The starting design is a 76-residue helical minibinder that lays its second and third helices against the ribosomal silencing factor RsfS from Gemmatimonadota. All structures and binding effects here are computed rather than measured, so they may be mistaken.

Target sequence: MTEGGERSTQVVSGDELRLGDPGMPPELSLLVDAGLERHAREPVILDLRGLSDATDFFFIVSGDSDVHTRSIAENLVRRLDEHGFEPVGIEGRSSGRWILLDYVDVVVHVFLPRVREFYRLEQLWGDAPRTTVEA

Starting binder: MDRIIDRVKKFKELIEYAKKLKRKAKSEEEKKYPKDLEKKIKDAYYMLVREMASLDEDKRDEIIEIILEAFEKLKE

Backbone model:
Amino acid sequence: MTEGGERSTQVVSGDELRLGDPGMPPELSLLVDAGLERHAREPVILDLRGLSDATDFFFIVSGDSDVHTRSIAENLVRRLDEHGFEPVGIEGRSSGRWILLDYVDVVVHVFLPRVREFYRLEQLWGDAPRTTVEA
Amino acid sequence: MDRIIDRVKKFKELIEYAKKLKRKAKSEEEKKYPKDLEKKIKDAYYMLVREMASLDEDKRDEIIEIILEAFEKLKE
Repeated sequence: MTEGGERSTQVVSGDELRLGDPGMPPELSLLVDAGLERHAREPVILDLRGLSDATDFFFIVSGDSDVHTRSIAENLVRRLDEHGFEPVGIEGRSSGRWILLDYVDVVVHVFLPRVREFYRLEQLWGDAPRTTVEA
Repeated sequence: MDRIIDRVKKFKELIEYAKKLKRKAKSEEEKKYPKDLEKKIKDAYYMLVREMASLDEDKRDEIIEIILEAFEKLKE
């Protein structure tokens, strides 16, 4: 008897997240690429599965100014729209201090750096598996 | 605004509940409750500060300080 059923992909992450793993939402890779296209700073992905009921993942980046954060957010929305992903909510776009894009399984946070430090979302979930993206 | 006040009340209730569980934890089985409570408290904090991000700046700063003070009390 041969071992059938081993055709499906099984990926086990040991200690860090890997984009492109079968269990990862496809929008994460798109978000990383679109953020880097606009020079988003300090991109971080947090895996909140089992740690939060609000969403499965955070994608967190910084922009240098309110103009920059809006430019980043606009490109994120545009690129995901090209691939059929629409946010169910957008918050904070007018101020540019903290822009939130809600893609249901992934919530995007585009912060001014001091605002990112103030709210401490990364410290709040410091126990979450995370990926820092290489620029 | 009333929705934010209701959430602040819920957050304070969760803090008091967490303090009660910490005082009562005597076994490994009882330690499961603090983990579930921690998840609920973190989600409540997140939802409160997310709501605050949509308010006018003058009102936002006042309410944010209330939320941050409640969060620090949770660590005690």

Binder helix 2 reaches from the target loop around S52 and D53 to a strand surface bearing W98 and L100. Helix 3 lies alongside, against target F118, Y119 and L124. Every substitution is in the binder, and each variant is compared with the reference, the best design so far.

What happens with K42R+Y45V+R50Y?

Result: The variant is far inferior by the score. In the reference, binder K42 pairs with target D127, binder Y45 hydrogen-bonds to the backbone of target Y119, and binder R50 pairs with target E91 and D102. Valine lacks the hydroxyl and tyrosine the charge, which may matter, but the variant cannot be placed reliably.

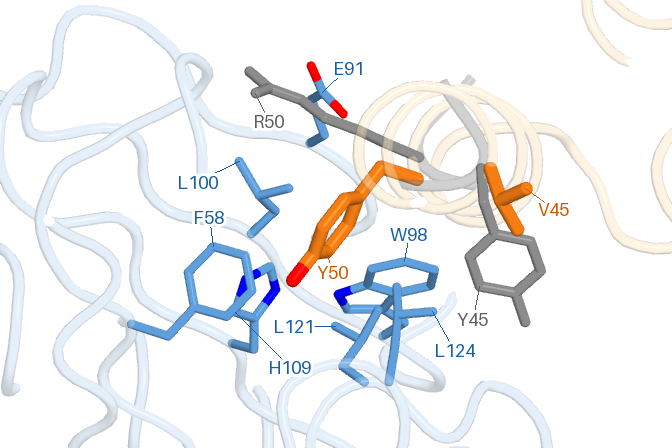
R50Y and Y45V are laid onto the earlier pose near target E91, W98 and L124, with old side chains gray, new ones orange and target residues blue. Only one of the repeated predictions is pictured each time, with dashes for its possible hydrogen bonds; a bond that most other predictions lack is treated as absent in the text.

How does Y45H+L68R fare?

Result: It is predicted to diminish binding greatly, and its position is uncertain. Histidine is shorter than tyrosine and may miss the backbone of target Y119. Binder L68, on helix 3, only grazes target R120, so it has less to lose.

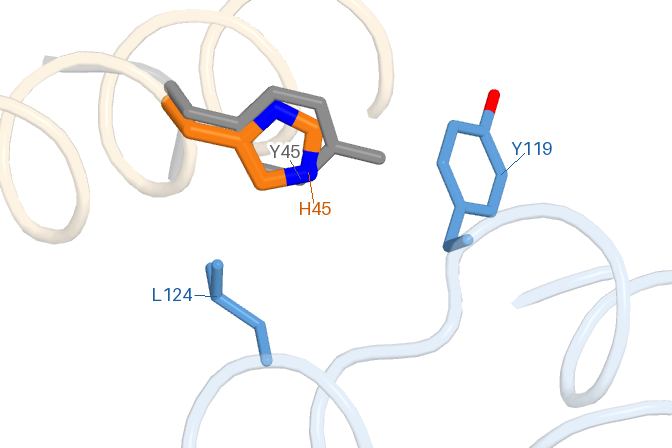
Y45H is shown beside target Y119 and L124.

What about V49T+R50K+E57Q?

Result: By the score it is far inferior, with no dependable pose. Threonine brings a hydroxyl to where binder V49 rests on target W98 and Y119. Lysine keeps the charge at 50 but lacks arginine's broad hydrogen-bonding group. Either could be costly, whereas binder E57 scarcely meets target R97.

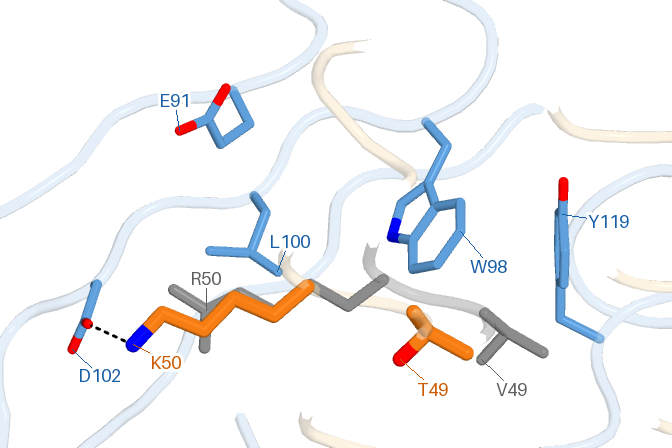
R50K and V49T appear with target E91, W98, D102 and Y119.

Where does R50S+L68K land?

Result: It is inferior by the score, and its contacts are unresolved. Serine is uncharged and probably too short to reach target E91 and D102, while lysine at 68 could bring a like charge toward target R120.

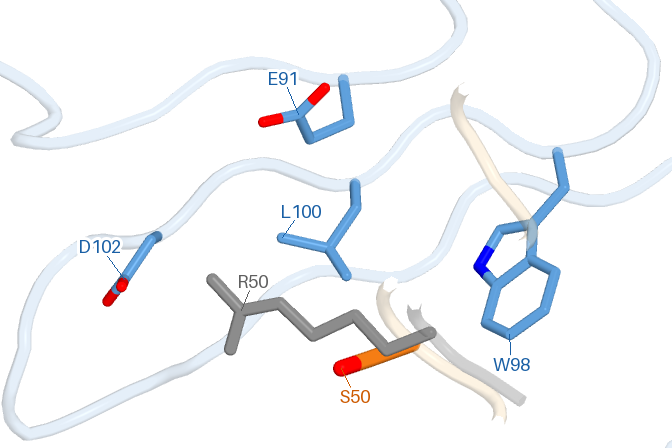
R50S is drawn among target E91, W98, L100 and D102.

What does R60Q+L68R do?

Result: The score is essentially level, so the starting design remains the reference. Glutamine at 60 removes a positive charge near target R97. Arginine at 68 lies on target F118 and hydrogen-bonds to its backbone, but approaches the positive target R120. These helix 3 effects may cancel, or each may be small. Since L68R is tolerated here, Y45H looks the likelier cause of their earlier joint loss.

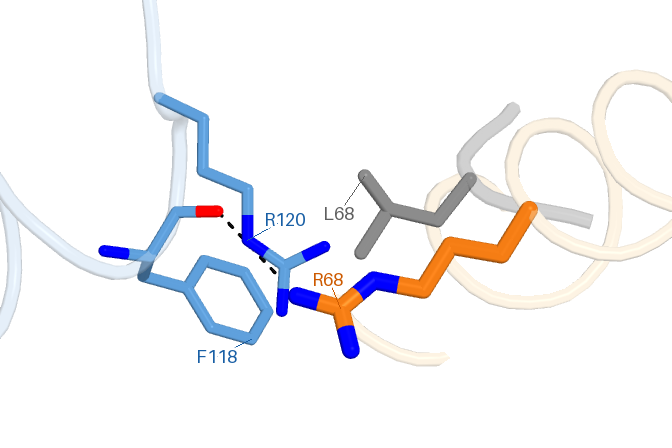
L68R is shown with target F118 and R120.

How does R50E+L68F compare?

Result: Predicted binding is sharply diminished. No clear pose emerges, but glutamate at 50 would face the acidic target E91 and D102, plausibly turning attraction into repulsion. The phenylalanine's share is unknown.

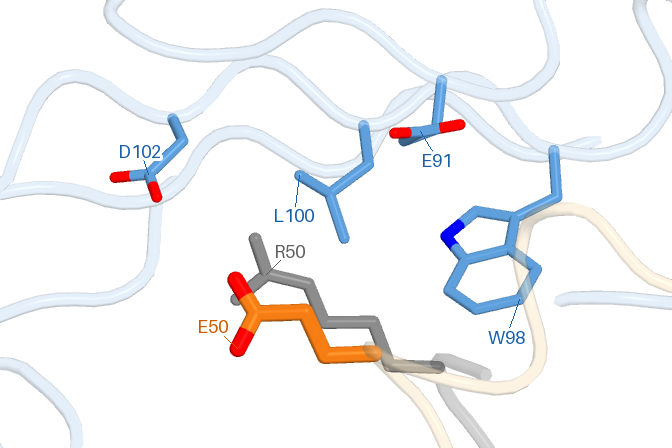
R50E appears near target E91, L100 and D102.

What follows from D43S+I64W?

Result: This pair is far inferior by the score and cannot be confidently positioned. Binder D43 hydrogen-bonds to target S52 and the backbone of target D53, despite the nearby like charge, and serine may not reach as well. Tryptophan may crowd the spot where binder I64 fits against target F118 and Y119.

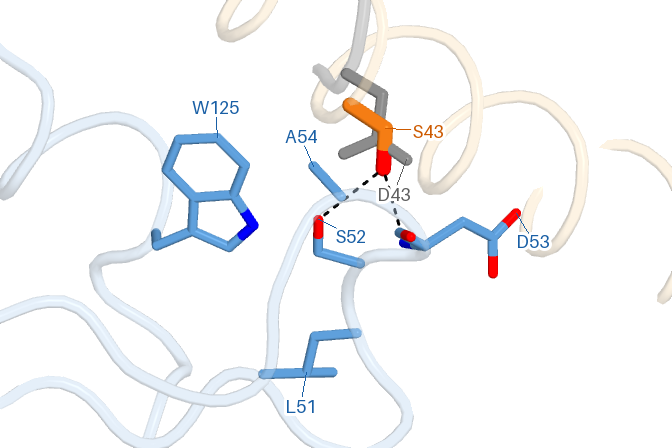
D43S is shown by target L51, S52, D53 and A54.

And Y46F+V49F?

Result: The substitutions are predicted to diminish binding steeply. Binder Y46 nestles among target A54, F58, H109 and W125, and phenylalanine keeps its ring but drops its hydroxyl. At 49, a ring may be too large beside target W98 and Y119. Without a trustworthy pose, both explanations stay open.

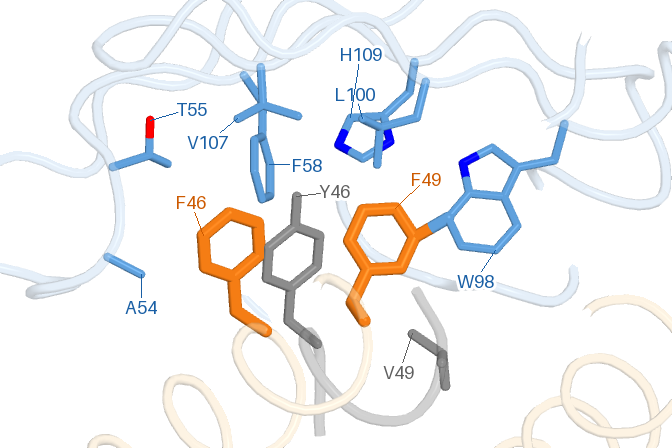
Y46F and V49F are drawn with target A54, F58, W98 and H109.

What comes of V49W+R50H?

Result: It is far inferior by the score, with no settled placement. Tryptophan adds still more bulk against target W98 and Y119, and the short, mostly neutral histidine is unlikely to replace arginine's salt bridges.

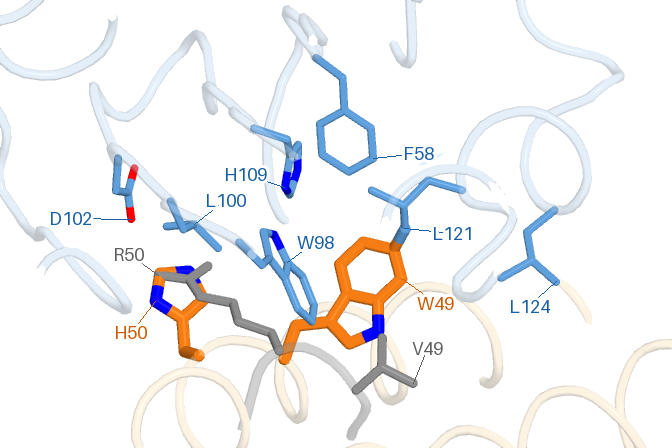
R50H and V49W appear among target F58, W98, L100 and D102.

How about V49A+A53Q?

Result: The variant is superior by the score and becomes the reference. Alanine at 49 still touches target W98 and Y119, and glutamine at 53 keeps contact with that tryptophan. Binder R50 now leans on target W98 too, keeping its salt bridge to target E91 but losing its packing there and its bridge to target D102. Binder D61 gains contact with target F118. A smaller residue at 49 may let the helix settle differently, though neither substitution is tested alone.

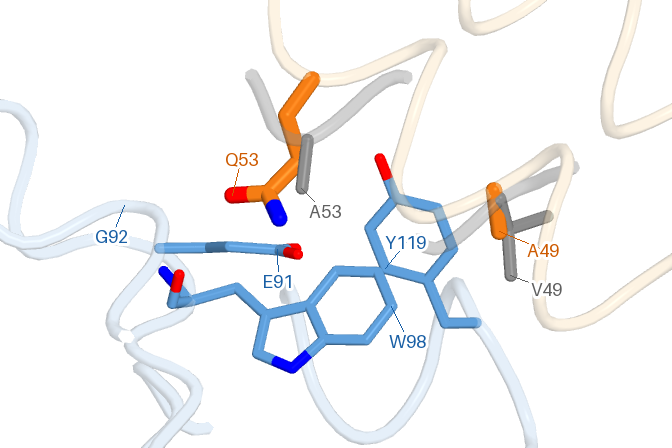
V49A and A53Q are shown with target E91, W98 and Y119.

What is the effect of Y46E+I64G+L68K?

Result: Expected binding is greatly diminished, and the pose is in doubt. Glutamate would put a charge into the largely nonpolar pocket around binder Y46, which now includes target L121. Glycine at 64 removes the side chain that covers target F118 and Y119, and lysine at 68 would neighbor the positive target R120.

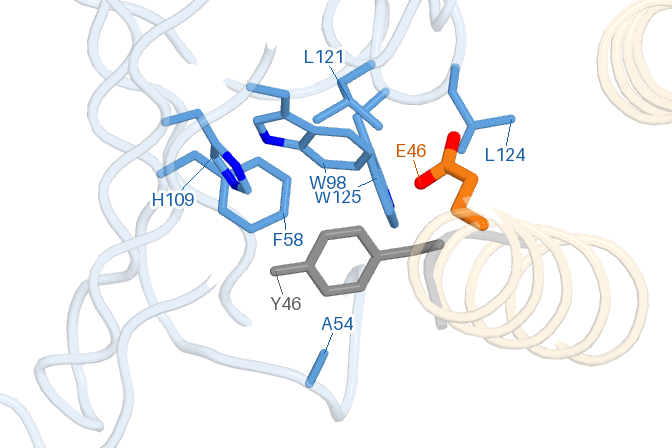
Y46E is laid onto the earlier pose among target F58, H109, L121 and W125.

Where does Y45S+A49G+F71G stand?

Result: By the score it is far inferior, with no reliable new contacts to read. It strips away both binder rings that rest on target L124, along with the methyl group facing target W98 and Y119. The glycines may also loosen their helices.

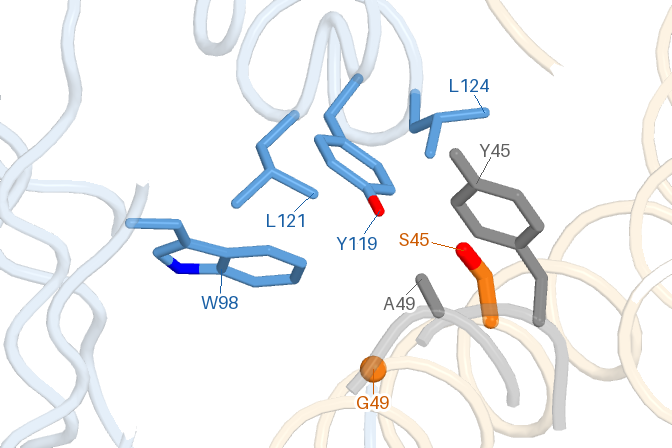
Y45S and A49G appear with target W98, Y119 and L124.

What does Y45M+Q53M bring?

Result: It is predicted to diminish binding. Methionine at 45 still lies on target L124 but cannot donate the hydrogen bond to the backbone of target Y119. Binder R60 also loses a hydrogen bond to that tyrosine, and binder D61 leaves target F118. Methionine at 53 spreads over target E91, W98 and L100, yet this wider packing apparently does not compensate.

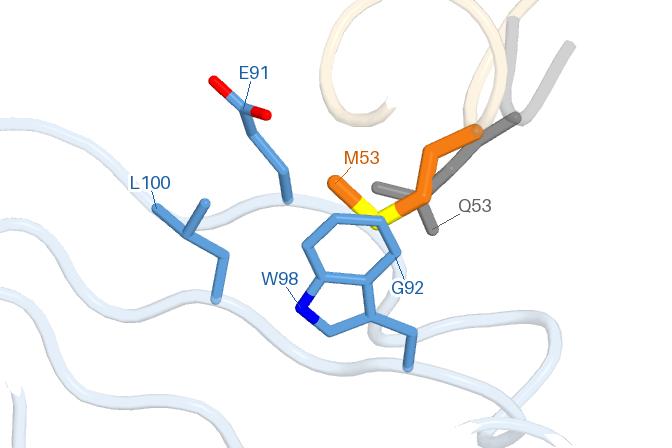
Q53M is drawn beside target E91, W98 and L100.

How does Y46M+E57R+R60M turn out?

Result: It proves far inferior by the score, and its docking is uncertain. A flexible methionine may fill the pocket at target F58 and W125 poorly. In the reference, binder E57 pairs with target R97 and binder R60 hydrogen-bonds to target Y119, and neither replacement suits those roles.

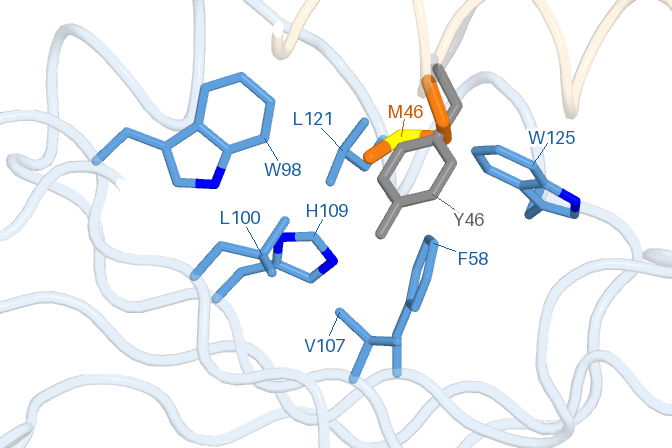
Y46M is shown among target F58, H109, L121 and W125.

What about K12F+A18G?

Result: The pair is predicted to boost binding, and both substitutions join the reference. They sit on helix 1 and make no lasting target contact before or after, so the contacts do not explain the gain.

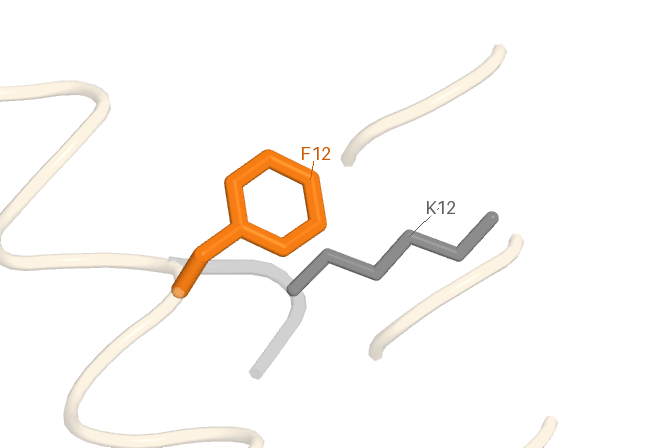
K12F is shown with no target residue close enough to draw.

What happens with K42R+Y46F+R50E?

Result: The variant is far inferior by the score, and its pose shifts. Arginine at 42 preserves lysine's contacts with target L124, W125 and D127, making it the least likely cause. Phenylalanine at 46 gains target L100 but loses target L121 and W125. Glutamate at 50 gives up target E91 and W98 and sits near target D102, where repulsion is plausible.

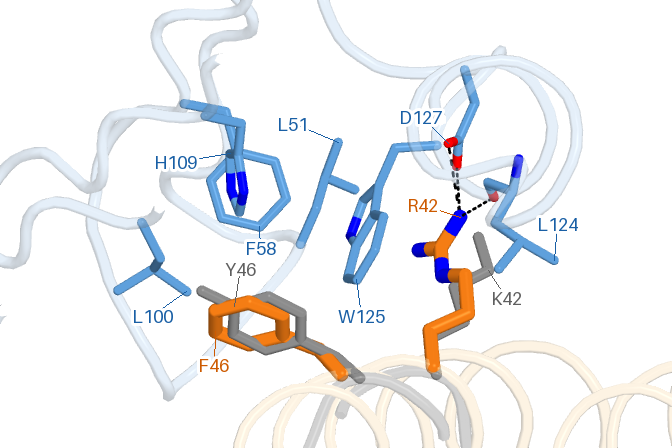
Y46F and K42R appear with target F58, L100, W125 and D127.

How does K10E+Q53E+D61E fare?

Result: It is superior by the score, and all three substitutions carry forward. Glutamate at 53 trades contact with target W98 for a salt bridge to target R97, plus a hydrogen bond and packing with target Y119. Binder M52 now meets that tyrosine, while binder R60 loses its hydrogen bond there and gains contact with target F118. Position 61 stays on target F118, and position 10 has no steady contact. The new charge pair is a likely contributor, but it is not isolated.

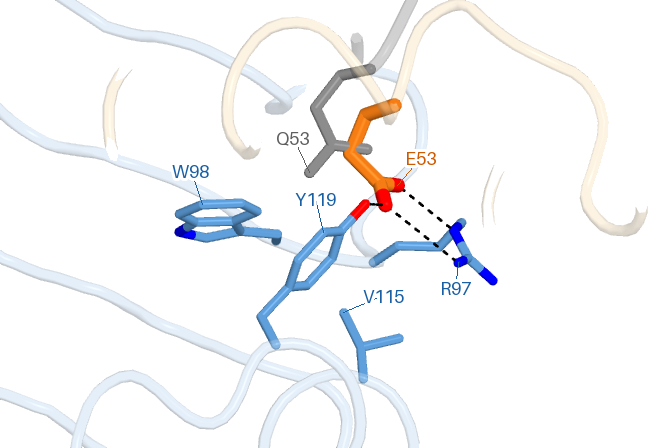
Q53E is drawn with target R97, W98, V115 and Y119.

What does R50M+E53D+L68Q do?

Result: It is predicted to diminish binding by a wide margin. Methionine at 50 retains target L100 but loses target E91 and W98. Aspartate at 53, a carbon shorter than glutamate, rests on target W98 instead of engaging target R97 and Y119. Binder M52 and R60 also lose packing. Glutamine at 68 adds hydrogen bonds to target R120 and the backbone of target F118, seemingly too little to offset all this.

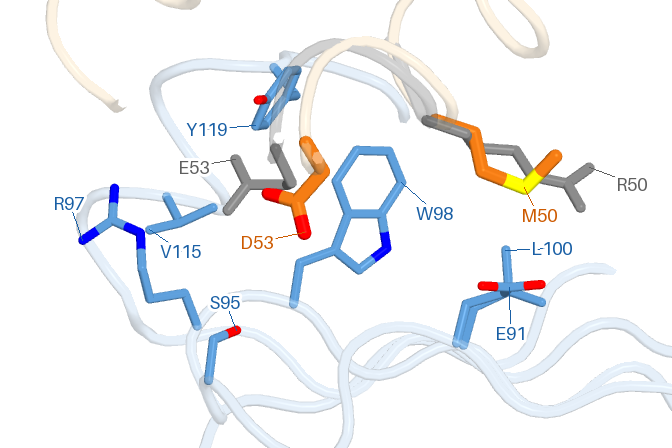
E53D and R50M are shown near target E91, R97, W98 and Y119.

The best design overall is therefore K10E+K12F+A18G+V49A+A53E+D61E, far superior to the start by the score and with a confidently predicted interface.

Final binder: MDRIIDRVKEFFELIEYGKKLKRKAKSEEEKKYPKDLEKKIKDAYYMLAREMESLDEDKREEIIEIILEAFEKLKE

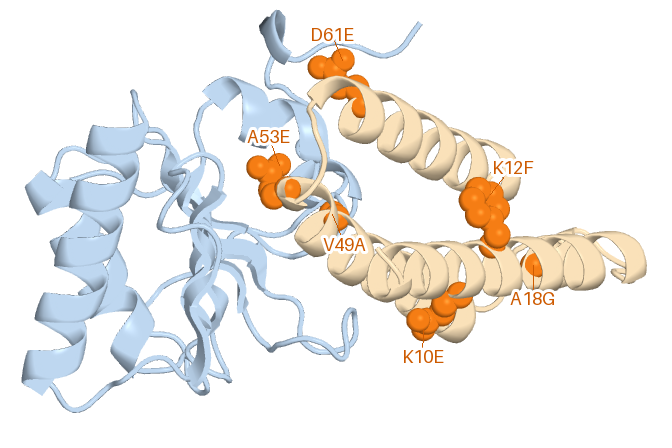
The final complex shows the target in pale blue and the binder in pale orange, with side chains that differ from the start as orange spheres.

So what does RsfS want from a binder? The predictions favor a helix 2 with tyrosine at 46, filling the pocket lined by target F58, H109 and W125, and tyrosine at 45, bonding to the backbone of target Y119. Beside them, they favor a small alanine at 49 against target W98. Complementary charges surround this center: binder R50 with target E91, binder E53 with target R97, binder K42 with target D127, and binder K39 with target D53. Binder D43 hydrogen-bonds to the loop at target S52, while the nonpolar I64 and F71 of binder helix 3 cover target F118, Y119 and L124.

The predictions disfavor variants that replace either tyrosine or the arginine at 50, put a large ring at 49 or 64, or cut interface side chains down to glycine. Because every variant combines substitutions, these preferences are inferences, best supported at binder positions 45, 46 and 50, where varied replacements all accompany diminished predicted binding.